Biochemist: The target is the bacterial FAD assembly factor SdhE, and the binder is a 94-residue minibinder.
Target sequence: MTEKENLEIFSKAKFKSRRGLNELDQIFVPFVLEQFNNLDSHEKKLFIKLLEWEDIDLADIILYKKEIKDMAFEEVFKKIIKFSSEI
Starting binder sequence: METKEERKERLLRLIEKFKEVIIPFLLRFSSDEEKVREFAELFAKGLTRAVKNGYEIDAEDIIAFRVLAYEAFGEMSEEEEIEFEKELIKVANQ

Predicted structure:
Amino acid sequence: MTEKENLEIFSKAKFKSRRGLNELDQIFVPFVLEQFNNLDSHEKKLFIKLLEWEDIDLADIILYKKEIKDMAFEEVFKKIIKFSSEI
Amino acid sequence: METKEERKERLLRLIEKFKEVIIPFLLRFSSDEEKVREFAELFAKGLTRAVKNGYEIDAEDIIAFRVLAYEAFGEMSEEEEIEFEKELIKVANQ
Repeated sequence: MTEKENLEIFSKAKFKSRRGLNELDQIFVPFVLEQFNNLDSHEKKLFIKLLEWEDIDLADIILYKKEIKDMAFEEVFKKIIKFSSEI
Repeated sequence: METKEERKERLLRLIEKFKEVIIPFLLRFSSDEEKVREFAELFAKGLTRAVKNGYEIDAEDIIAFRVLAYEAFGEMSEEEEIEFEKELIKVANQ
């Protein structure tokens, strides 16, 4: 991706990482600032798509550790969860 | 010197002025007034949430607006992008 495209997708992720649920803020915001640019192009697109999910659905997986039923998102969710355990 | 609460209130008023600029601008590209207003409300809600939670609003939020607007309403010309960014900066400076 070009430098412009990288800045655009990062800016979108940063904006969408700000959630209504404070517990998700505390994970998503620092994840975007510290880890998003380490994701490959496919993972970045998946991360953006999962930010369209409702807070309740994200909290089920990230906070309450419920089963990840959509295998396309499994690796991205695992990276977010691993990051959350280290902060 | 401005308190943290005074800063939040000022930024919330700025978000409302920002919304008042983006709606007429987007209506130049879309006849779907309901979609334009819904988009403007959702974007402003995101900024409001960020301000209330103590996050800074910065140039990346303007970039995010442009990206999200392109996805919803289609690509603007380079001239339109420049004009829009000038209007946003003008609102941000009061």
The structures and the effects of the mutations are all computed, the effects from interface scores; nothing here was measured in an experiment. Trial 1 makes Glu60Phe + Glu71Val in the starting sequence. What happens?

Structural biologist: The pair is predicted to impair binding severely, so the starting sequence remains the parent sequence. Both residues sit on the binder's helix 3. In the parent, Glu60 packs against target Phe10 and Ser11 and forms a salt bridge with target Lys14, while Glu71 pairs with target Lys12. With both mutated, the model finds no reliable placement for the binder. A likely reason is the loss of two negative charges that face lysines, though the trial cannot divide the blame.

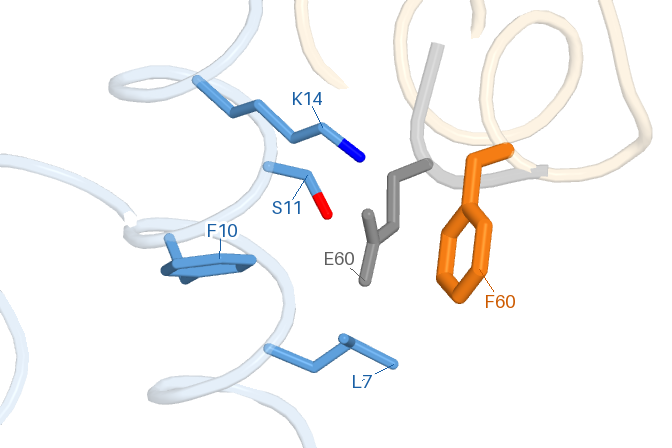
The binder's Glu60 (gray) and its replacement Phe60 (orange), laid onto the earlier pose, with target Leu7, Phe10, Ser11 and Lys14 in blue. Throughout, dashed lines are the polar contacts of just the one model drawn; the text counts only contacts that most of the models share.

Biochemist: Trial 2 turns to nonpolar positions on the same helix, with Ile63Tyr + Leu68Phe. How does the double mutant compare?

Structural biologist: It is far inferior by the score, and the parent sequence stays unchanged. Ile63 of the binder packs on target Leu7, Glu8 and Ser11; Leu68 packs on target Lys12 and Phe15. The variant has no dependable pose, so its new contacts cannot be read. Both replacements are larger, and one or both may not fit the space available, but the trial does not say which.

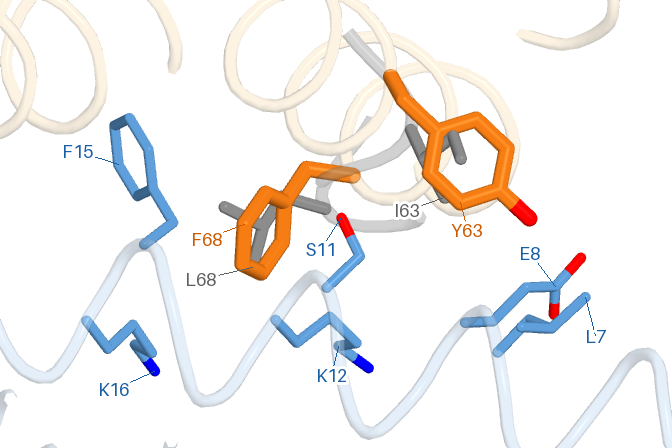
Ile63Tyr and Leu68Phe on the binder, shown with target Leu7, Glu8, Ser11, Lys12, Phe15 and Lys16.

Biochemist: Trial 3 returns to position 60 with a different side chain: Glu56Asp + Glu60His. What is the effect?

Structural biologist: The modelled interface improves, and this double mutant becomes the parent sequence. His60 still packs on target Phe10 and Ser11. It gives up the salt bridge with target Lys14 but packs against that lysine and gains a hydrogen bond to target Ser11. Residue 56, in the loop before helix 3, only grazes target Arg18 before and after. Binder Ala64 loses its packing on Ser11. The gain plausibly comes from a ring that can both pack and hydrogen-bond, although the two mutations were not separated.

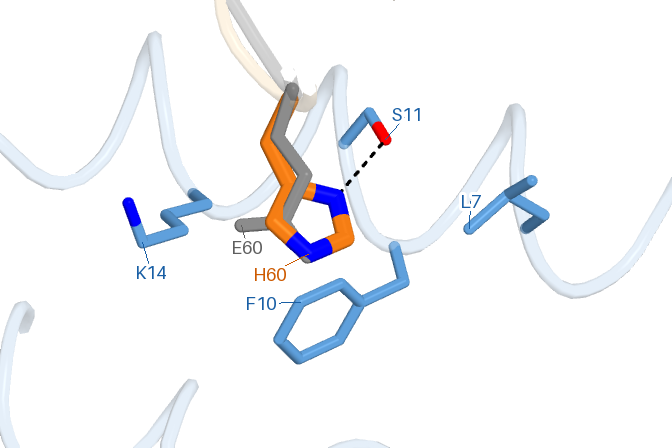
Glu60His on the binder, with target Leu7, Phe10, Ser11 and Lys14.

Biochemist: Trial 4 adds aromatic residues to that new parent: Tyr55Trp + His60Tyr + Arg66Tyr. Is the complex affected?

Structural biologist: It is predicted to be strongly destabilized, and the trial 3 sequence remains the parent. There, the binder's loop residue Tyr55 packs on target Asp25 and Val29 and hydrogen-bonds to Asp25. His60 has the contacts just described, and Arg66 forms a salt bridge with target Glu8 while lying close to the like-charged Lys4. The triple mutant yields no trustworthy pose. Losing the positive charge opposite Glu8 may contribute, but no single replacement can be held responsible.

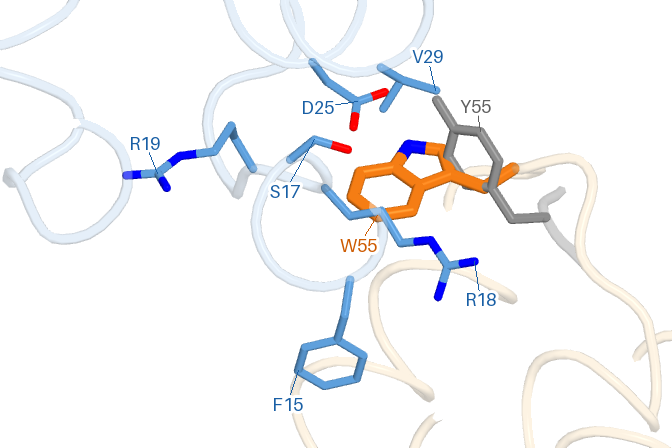
Tyr55Trp on the binder, laid onto the earlier pose, with target Phe15, Ser17, Arg18, Arg19, Asp25 and Val29.

Biochemist: Trial 5 spreads across two helices: Leu47Phe + Asn53Leu + Glu71Tyr. Where does that leave the binder?

Structural biologist: Much worse off by the score, so the parent sequence does not change. On helix 2 of the binder, Leu47 packs on target Phe15, and Asn53 has only marginal contact with target Arg19. Glu71 holds its salt bridge with target Lys12. The model cannot place the triple mutant with confidence. Removing the charge at 71 is a plausible contributor, as it was in trial 1, but again it was not tested alone.

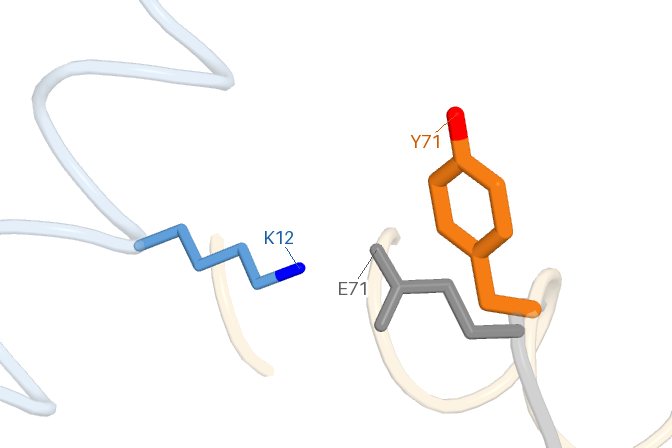
Glu71Tyr on the binder, laid onto the earlier pose, with target Lys12.

Biochemist: In trial 6 the mutations are Phe43Ile + Arg66His + Leu68Tyr. Does the interface tolerate them?

Structural biologist: No, the modelled interface deteriorates sharply, and the parent sequence is kept. Phe43 on helix 2 and Leu68 on helix 3 both pack on target Phe15, with Leu68 also touching target Lys12; Arg66 pairs with target Glu8. No convincing pose emerges for the variant. One possible reason is that Tyr68 brings a polar hydroxyl to a largely nonpolar contact, but the other two changes could matter as much.

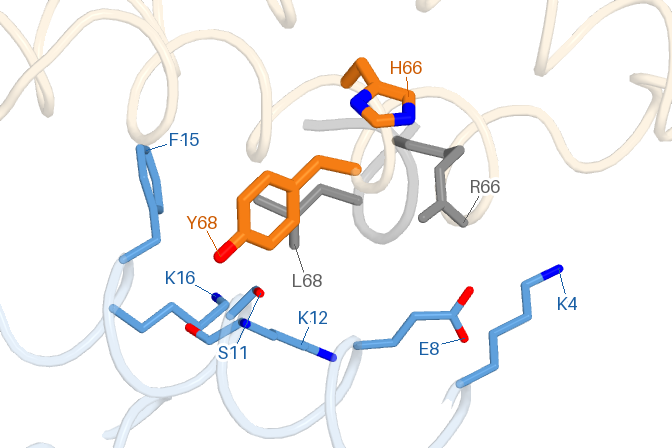
Leu68Tyr and Arg66His on the binder, laid onto the earlier pose, with target Lys4, Glu8, Ser11, Lys12, Phe15 and Lys16.

Biochemist: Trial 7 combines Tyr55Lys + Asp56Glu + Leu68Phe. What do the predictions say?

Structural biologist: Binding is predicted to be greatly impaired, and the trial 3 sequence is still the parent. The binder shifts on the target, and none of the three new residues keeps a lasting contact. Tyr55's packing on target Asp25 and Val29 is gone, as is the packing of binder Arg49 on target Gly20. Lysine lacks tyrosine's aromatic ring, which may be part of the problem. Asp56Glu merely restores the starting residue, so it is the least likely culprit.

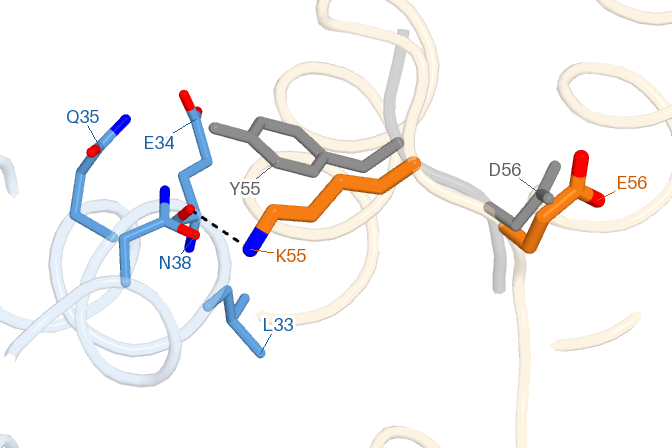
Tyr55Lys and Asp56Glu, with the old binder laid onto the new pose, and target Leu33, Glu34, Gln35 and Asn38.

Biochemist: Trial 8 puts lysine at two other positions, Asn53Lys + Arg66Lys. How does it fare?

Structural biologist: This variant is superior by the score and becomes the parent sequence. Asn53 barely reached target Arg19. Lys53 hydrogen-bonds to the backbone of Arg19 and to target Asn22, and forms a salt bridge with target Asp25. At position 66, the salt bridge with target Glu8 disappears, along with the like-charge proximity to Lys4. The new contacts at 53 are the likelier source of the gain, since Lys66 makes no steady contact here.

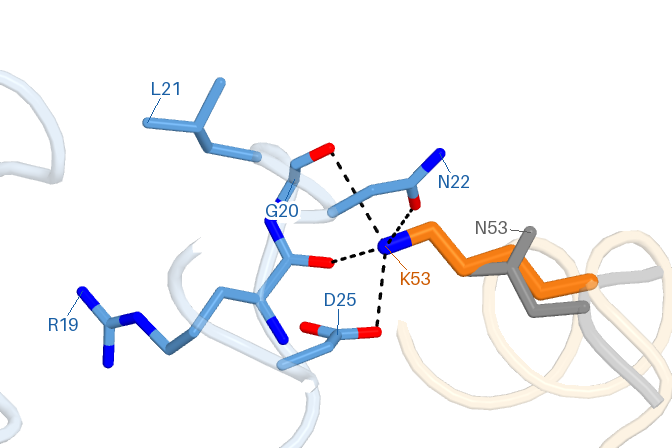
Asn53Lys on the binder, with target Arg19, Gly20, Leu21, Asn22 and Asp25.

Biochemist: Trial 9 tests Asp61Asn + Ala64Glu, both on helix 3. What follows?

Structural biologist: The complex is predicted to be heavily destabilized, leaving the trial 8 sequence as parent. Binder Asp61 forms a salt bridge with target Arg18, and the small Ala64 packs on target Phe15. Once both are changed, the pose is no longer reliable. Asparagine cannot supply the lost charge, and glutamate puts a larger, charged group beside Phe15. Either could explain the result.

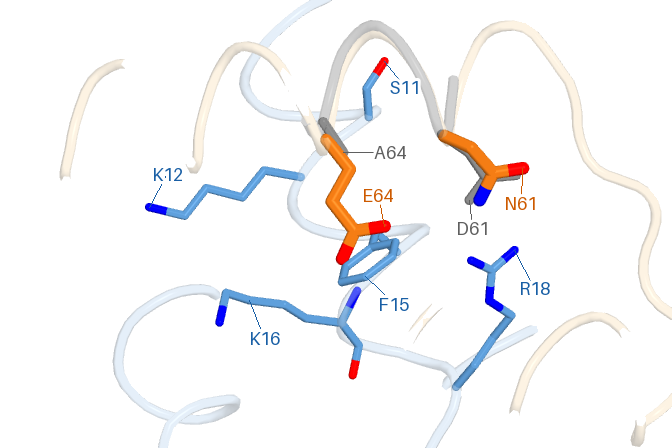
Ala64Glu and Asp61Asn on the binder, laid onto the earlier pose, with target Ser11, Lys12, Phe15, Lys16 and Arg18.

Biochemist: Trial 10 moves to Phe18Leu + Ser31Asp + Glu34Lys. Is there any effect?

Structural biologist: Predicted binding is essentially unchanged, and the mutations are not carried forward. Phe18 lies on helix 1, Ser31 in a loop and Glu34 on helix 2 of the binder. None has a steady target contact before or after mutation, which fits the neutral result.

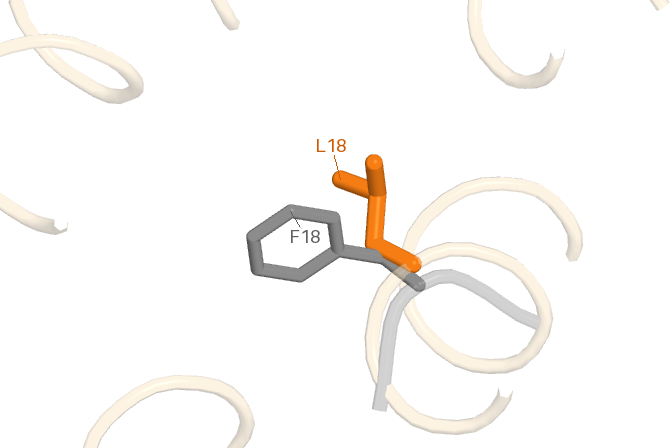
Phe18Leu on the binder, with no target residue close enough to be drawn.

Biochemist: Trial 11 brings phenylalanine back to position 68: Gly46Asp + Leu68Phe + Gly74Pro. What is the outcome this time?

Structural biologist: The modelled interface improves, and the triple mutant becomes the parent sequence. Gly46, on helix 2, had no steady contact; Asp46 packs on target Phe15 and forms a salt bridge with target Lys16. Phe68 keeps Leu68's packing on target Lys12 and Phe15 and extends it to Lys16. Pro74, in a loop, touches nothing on the target. Elsewhere, binder Asp61 gains packing on Phe15, Ala64 on Ser11, and Lys66 a salt bridge with Glu8. The added charge pairing and larger ring are plausible reasons, but their shares are unknown. Phe68 is evidently acceptable in this background, which shifts some suspicion in trial 2 towards Ile63Tyr.

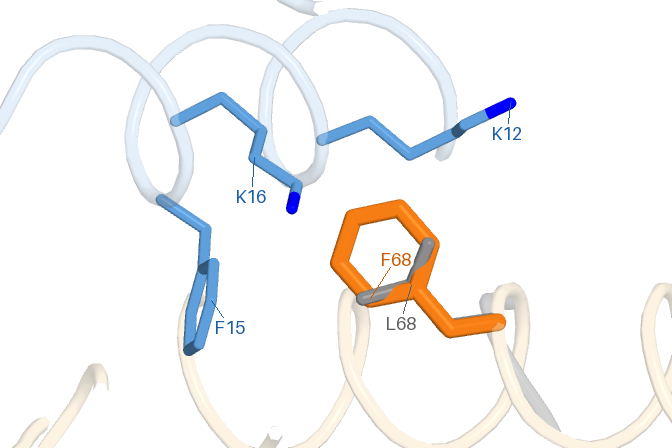
Leu68Phe on the binder, with target Lys12, Phe15 and Lys16.

Biochemist: Trial 12 alters three charged or polar contacts with Asp46Asn + Arg49Glu + Asp58Ala. How does the binder respond?

Structural biologist: It becomes far inferior by the score, so the trial 11 sequence remains the parent. Asn46 still packs on target Phe15 but loses the salt bridge with Lys16. Arg49 had packed on target Arg19 and Gly20 and hydrogen-bonded to the backbone of Arg18 and Arg19; Glu49 holds none of this. Ala58 loses the loop's salt bridge with target Lys14, and binder Leu47 drops its packing on Phe15. The combined loss of polar contacts probably explains the decline.

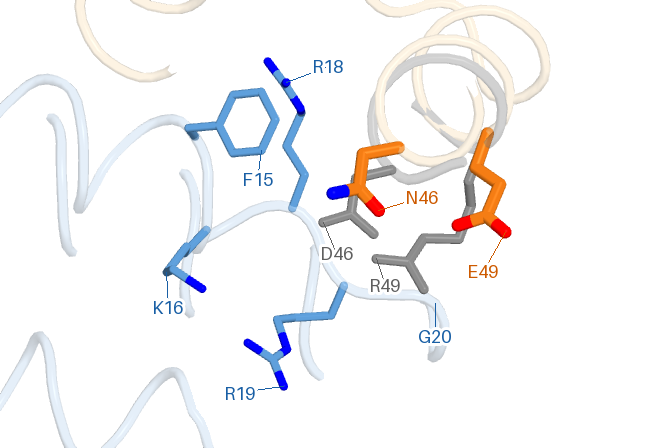
Asp46Asn and Arg49Glu on the binder, with target Phe15, Lys16, Arg18, Arg19 and Gly20.

Biochemist: Trial 13 introduces larger side chains: Ala50Glu + Asp61Trp + Ala64Met. What do they do?

Structural biologist: Binding is predicted to suffer badly, and the parent sequence stands. Ala50 of the binder packs on target Arg18, Asp61 pairs with Arg18 and packs on Phe15, and Ala64 packs on Ser11 and Phe15. The model gives the variant no credible pose. Added bulk at these close contacts may be to blame, together with the missing charge at 61, but the mutations remain entangled.

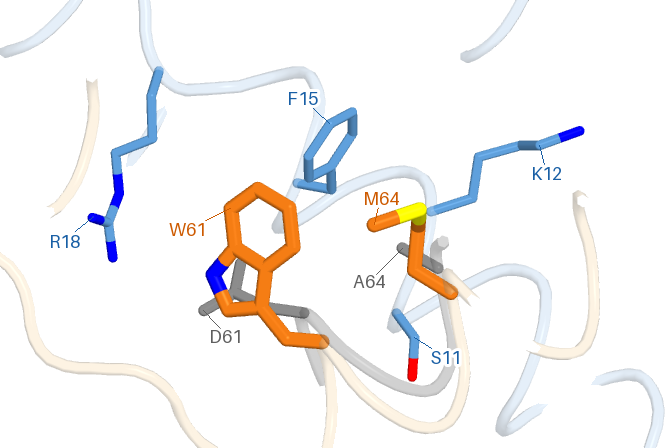
Ala64Met and Asp61Trp on the binder, with target Ser11, Lys12, Phe15 and Arg18.

Biochemist: Trial 14 goes smaller, with Lys53Val + Ala64Gly. Is that any different?

Structural biologist: The complex is again predicted to be much less stable, and the parent sequence is retained. Val53 loses all of Lys53's contacts with target Arg19, Asn22 and Asp25, and binder Tyr55 loses its hydrogen bond to Asp25. Gly64 only skims target Ser11 and Lys12, without alanine's packing on Phe15. Valine has neither the charge nor the polar group to replace lysine, a likely part of the loss.

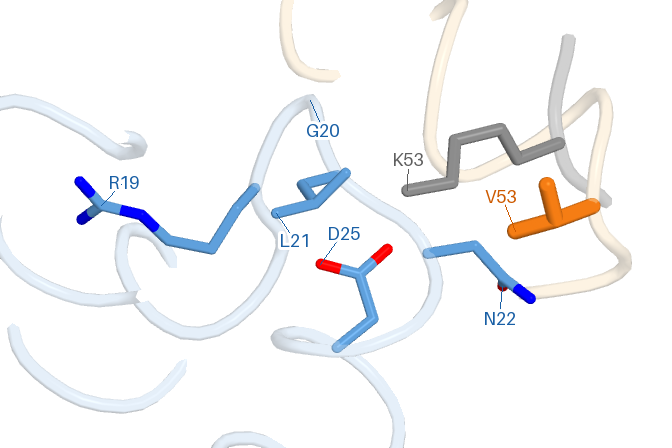
Lys53Val on the binder, with target Arg19, Gly20, Leu21, Asn22 and Asp25.

Biochemist: Trial 15 makes Asp46Glu + Phe68Ile. Where does it rank?

Structural biologist: About level with the parent sequence, which is therefore kept. Glu46 still packs on target Phe15 but no longer forms the salt bridge with Lys16. Ile68 holds on to target Lys12 and Phe15 but loses Lys16, and binder Val67 stops packing on Lys12. The retained nonpolar packing may be what matters most; the lost contacts carry little predicted cost.

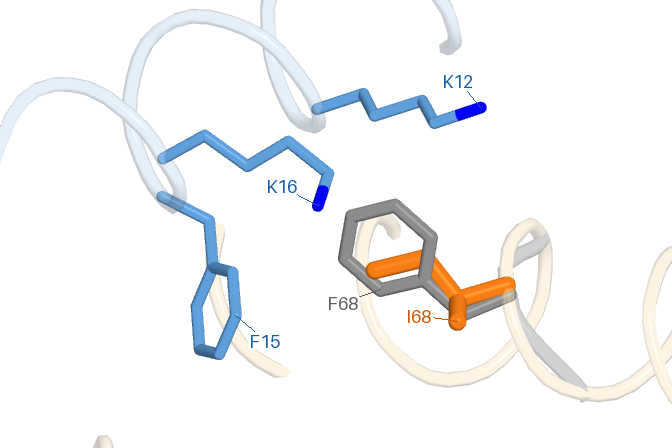
Phe68Ile on the binder, with target Lys12, Phe15 and Lys16.

Biochemist: Trial 16 tries another pair at the same positions, Asp46Asn + Phe68Leu. Does the prediction move?

Structural biologist: Hardly at all, and the parent sequence stays in place. Asn46 merely brushes target Phe15 and has no salt bridge with Lys16. Leu68 packs on target Lys12 and Phe15, though not on Lys16. Binder Asp61 loses its packing on Phe15, and Val67 its packing on Lys12. As in trial 15, a branched nonpolar residue at 68 seems to preserve enough of the contact.

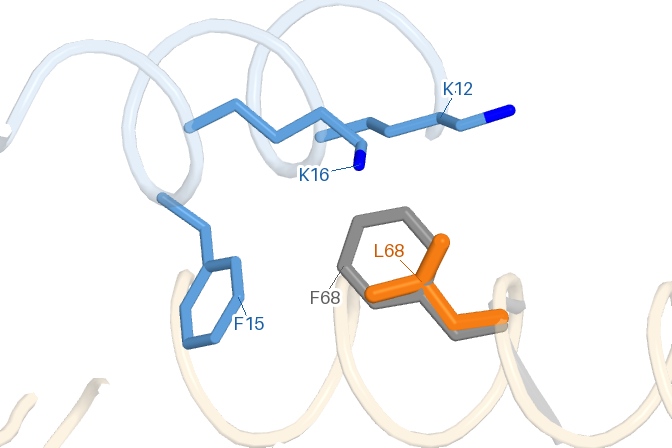
Phe68Leu on the binder, with target Lys12, Phe15 and Lys16.

Biochemist: Trial 17 pairs Asp61Pro + Phe68Met. What is its effect?

Structural biologist: The modelled interface deteriorates drastically, and the mutations are rejected. Proline removes Asp61's salt bridge with target Arg18 and tends to disrupt a helix, so it is the stronger suspect. Met68 replaces a ring that packs on target Lys12, Phe15 and Lys16, but its own contribution is unclear because the variant has no reliable pose.

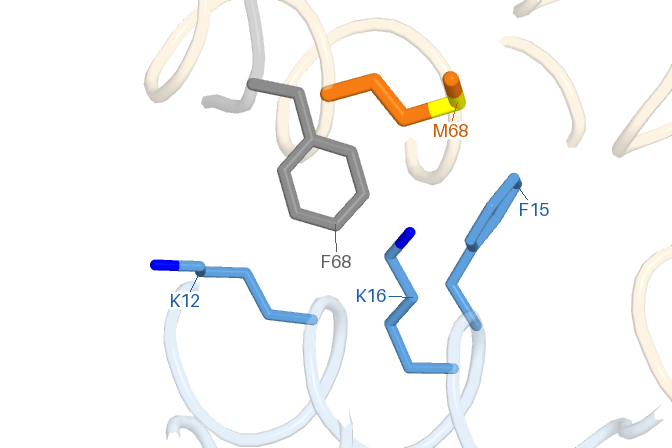
Phe68Met on the binder, laid onto the earlier pose, with target Lys12, Phe15 and Lys16.

Biochemist: Which sequence is best overall, then, and what has it accumulated?

Structural biologist: The trial 11 sequence. It carries Gly46Asp, Asn53Lys, Glu56Asp, Glu60His, Arg66Lys, Leu68Phe and Gly74Pro, and is predicted to bind far better than the starting sequence.
Final binder sequence: METKEERKERLLRLIEKFKEVIIPFLLRFSSDEEKVREFAELFAKDLTRAVKKGYDIDAHDIIAFKVFAYEAFPEMSEEEEIEFEKELIKVANQ

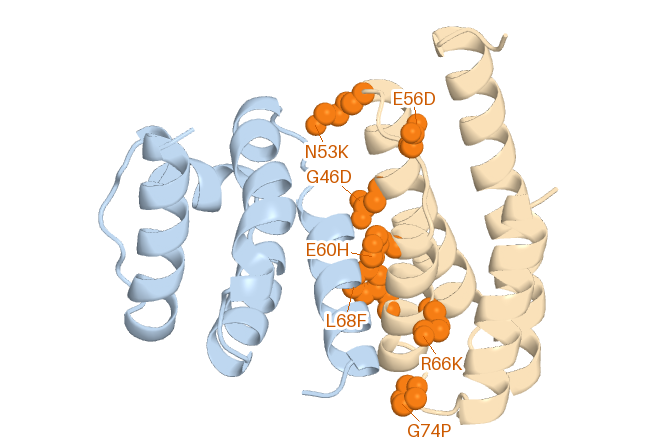
The whole final complex, with the target in pale blue, the binder in pale orange, and the side chains that differ from the start as orange spheres.

Biochemist: What does this target want from a binder?

Structural biologist: The predictions favor a nonpolar cluster around target Phe15, built from binder Phe43, Leu47, Ala64 and residue 68. Position 68 accepts phenylalanine, leucine or isoleucine. Position 64 favors alanine: glutamate, methionine and glycine all appear in failed combinations. Ile63 is best left alone, since its only replacement, tyrosine, came in a failed pair.

Biochemist: And the charged and polar positions?

Structural biologist: The target is rich in lysine and arginine, so acidic binder residues suit several places: Asp58 opposite Lys14, Asp61 opposite Arg18 and Glu71 opposite Lys12. Every trial that replaces one of them fares far worse, though always alongside other mutations. Asp46 can pair with Lys16, but trials 15 and 16 suggest that this salt bridge is dispensable. Lys53 suits the patch formed by Arg19, Asn22 and Asp25, and Arg49 suits the backbone of Arg18 and Arg19. His60 is favored beside Phe10, Ser11 and Lys14, whereas phenylalanine and tyrosine there occur only in failed combinations. Tyr55 is worth keeping near Asp25 and Val29.

Biochemist: What should a designer avoid?

Structural biologist: The predictions advise against removing the acidic residues that face the target's basic ones, enlarging Ala50 or Ala64, or placing proline at 61 within helix 3. Most of these warnings come from combined mutations, so single mutations would be needed to confirm each one.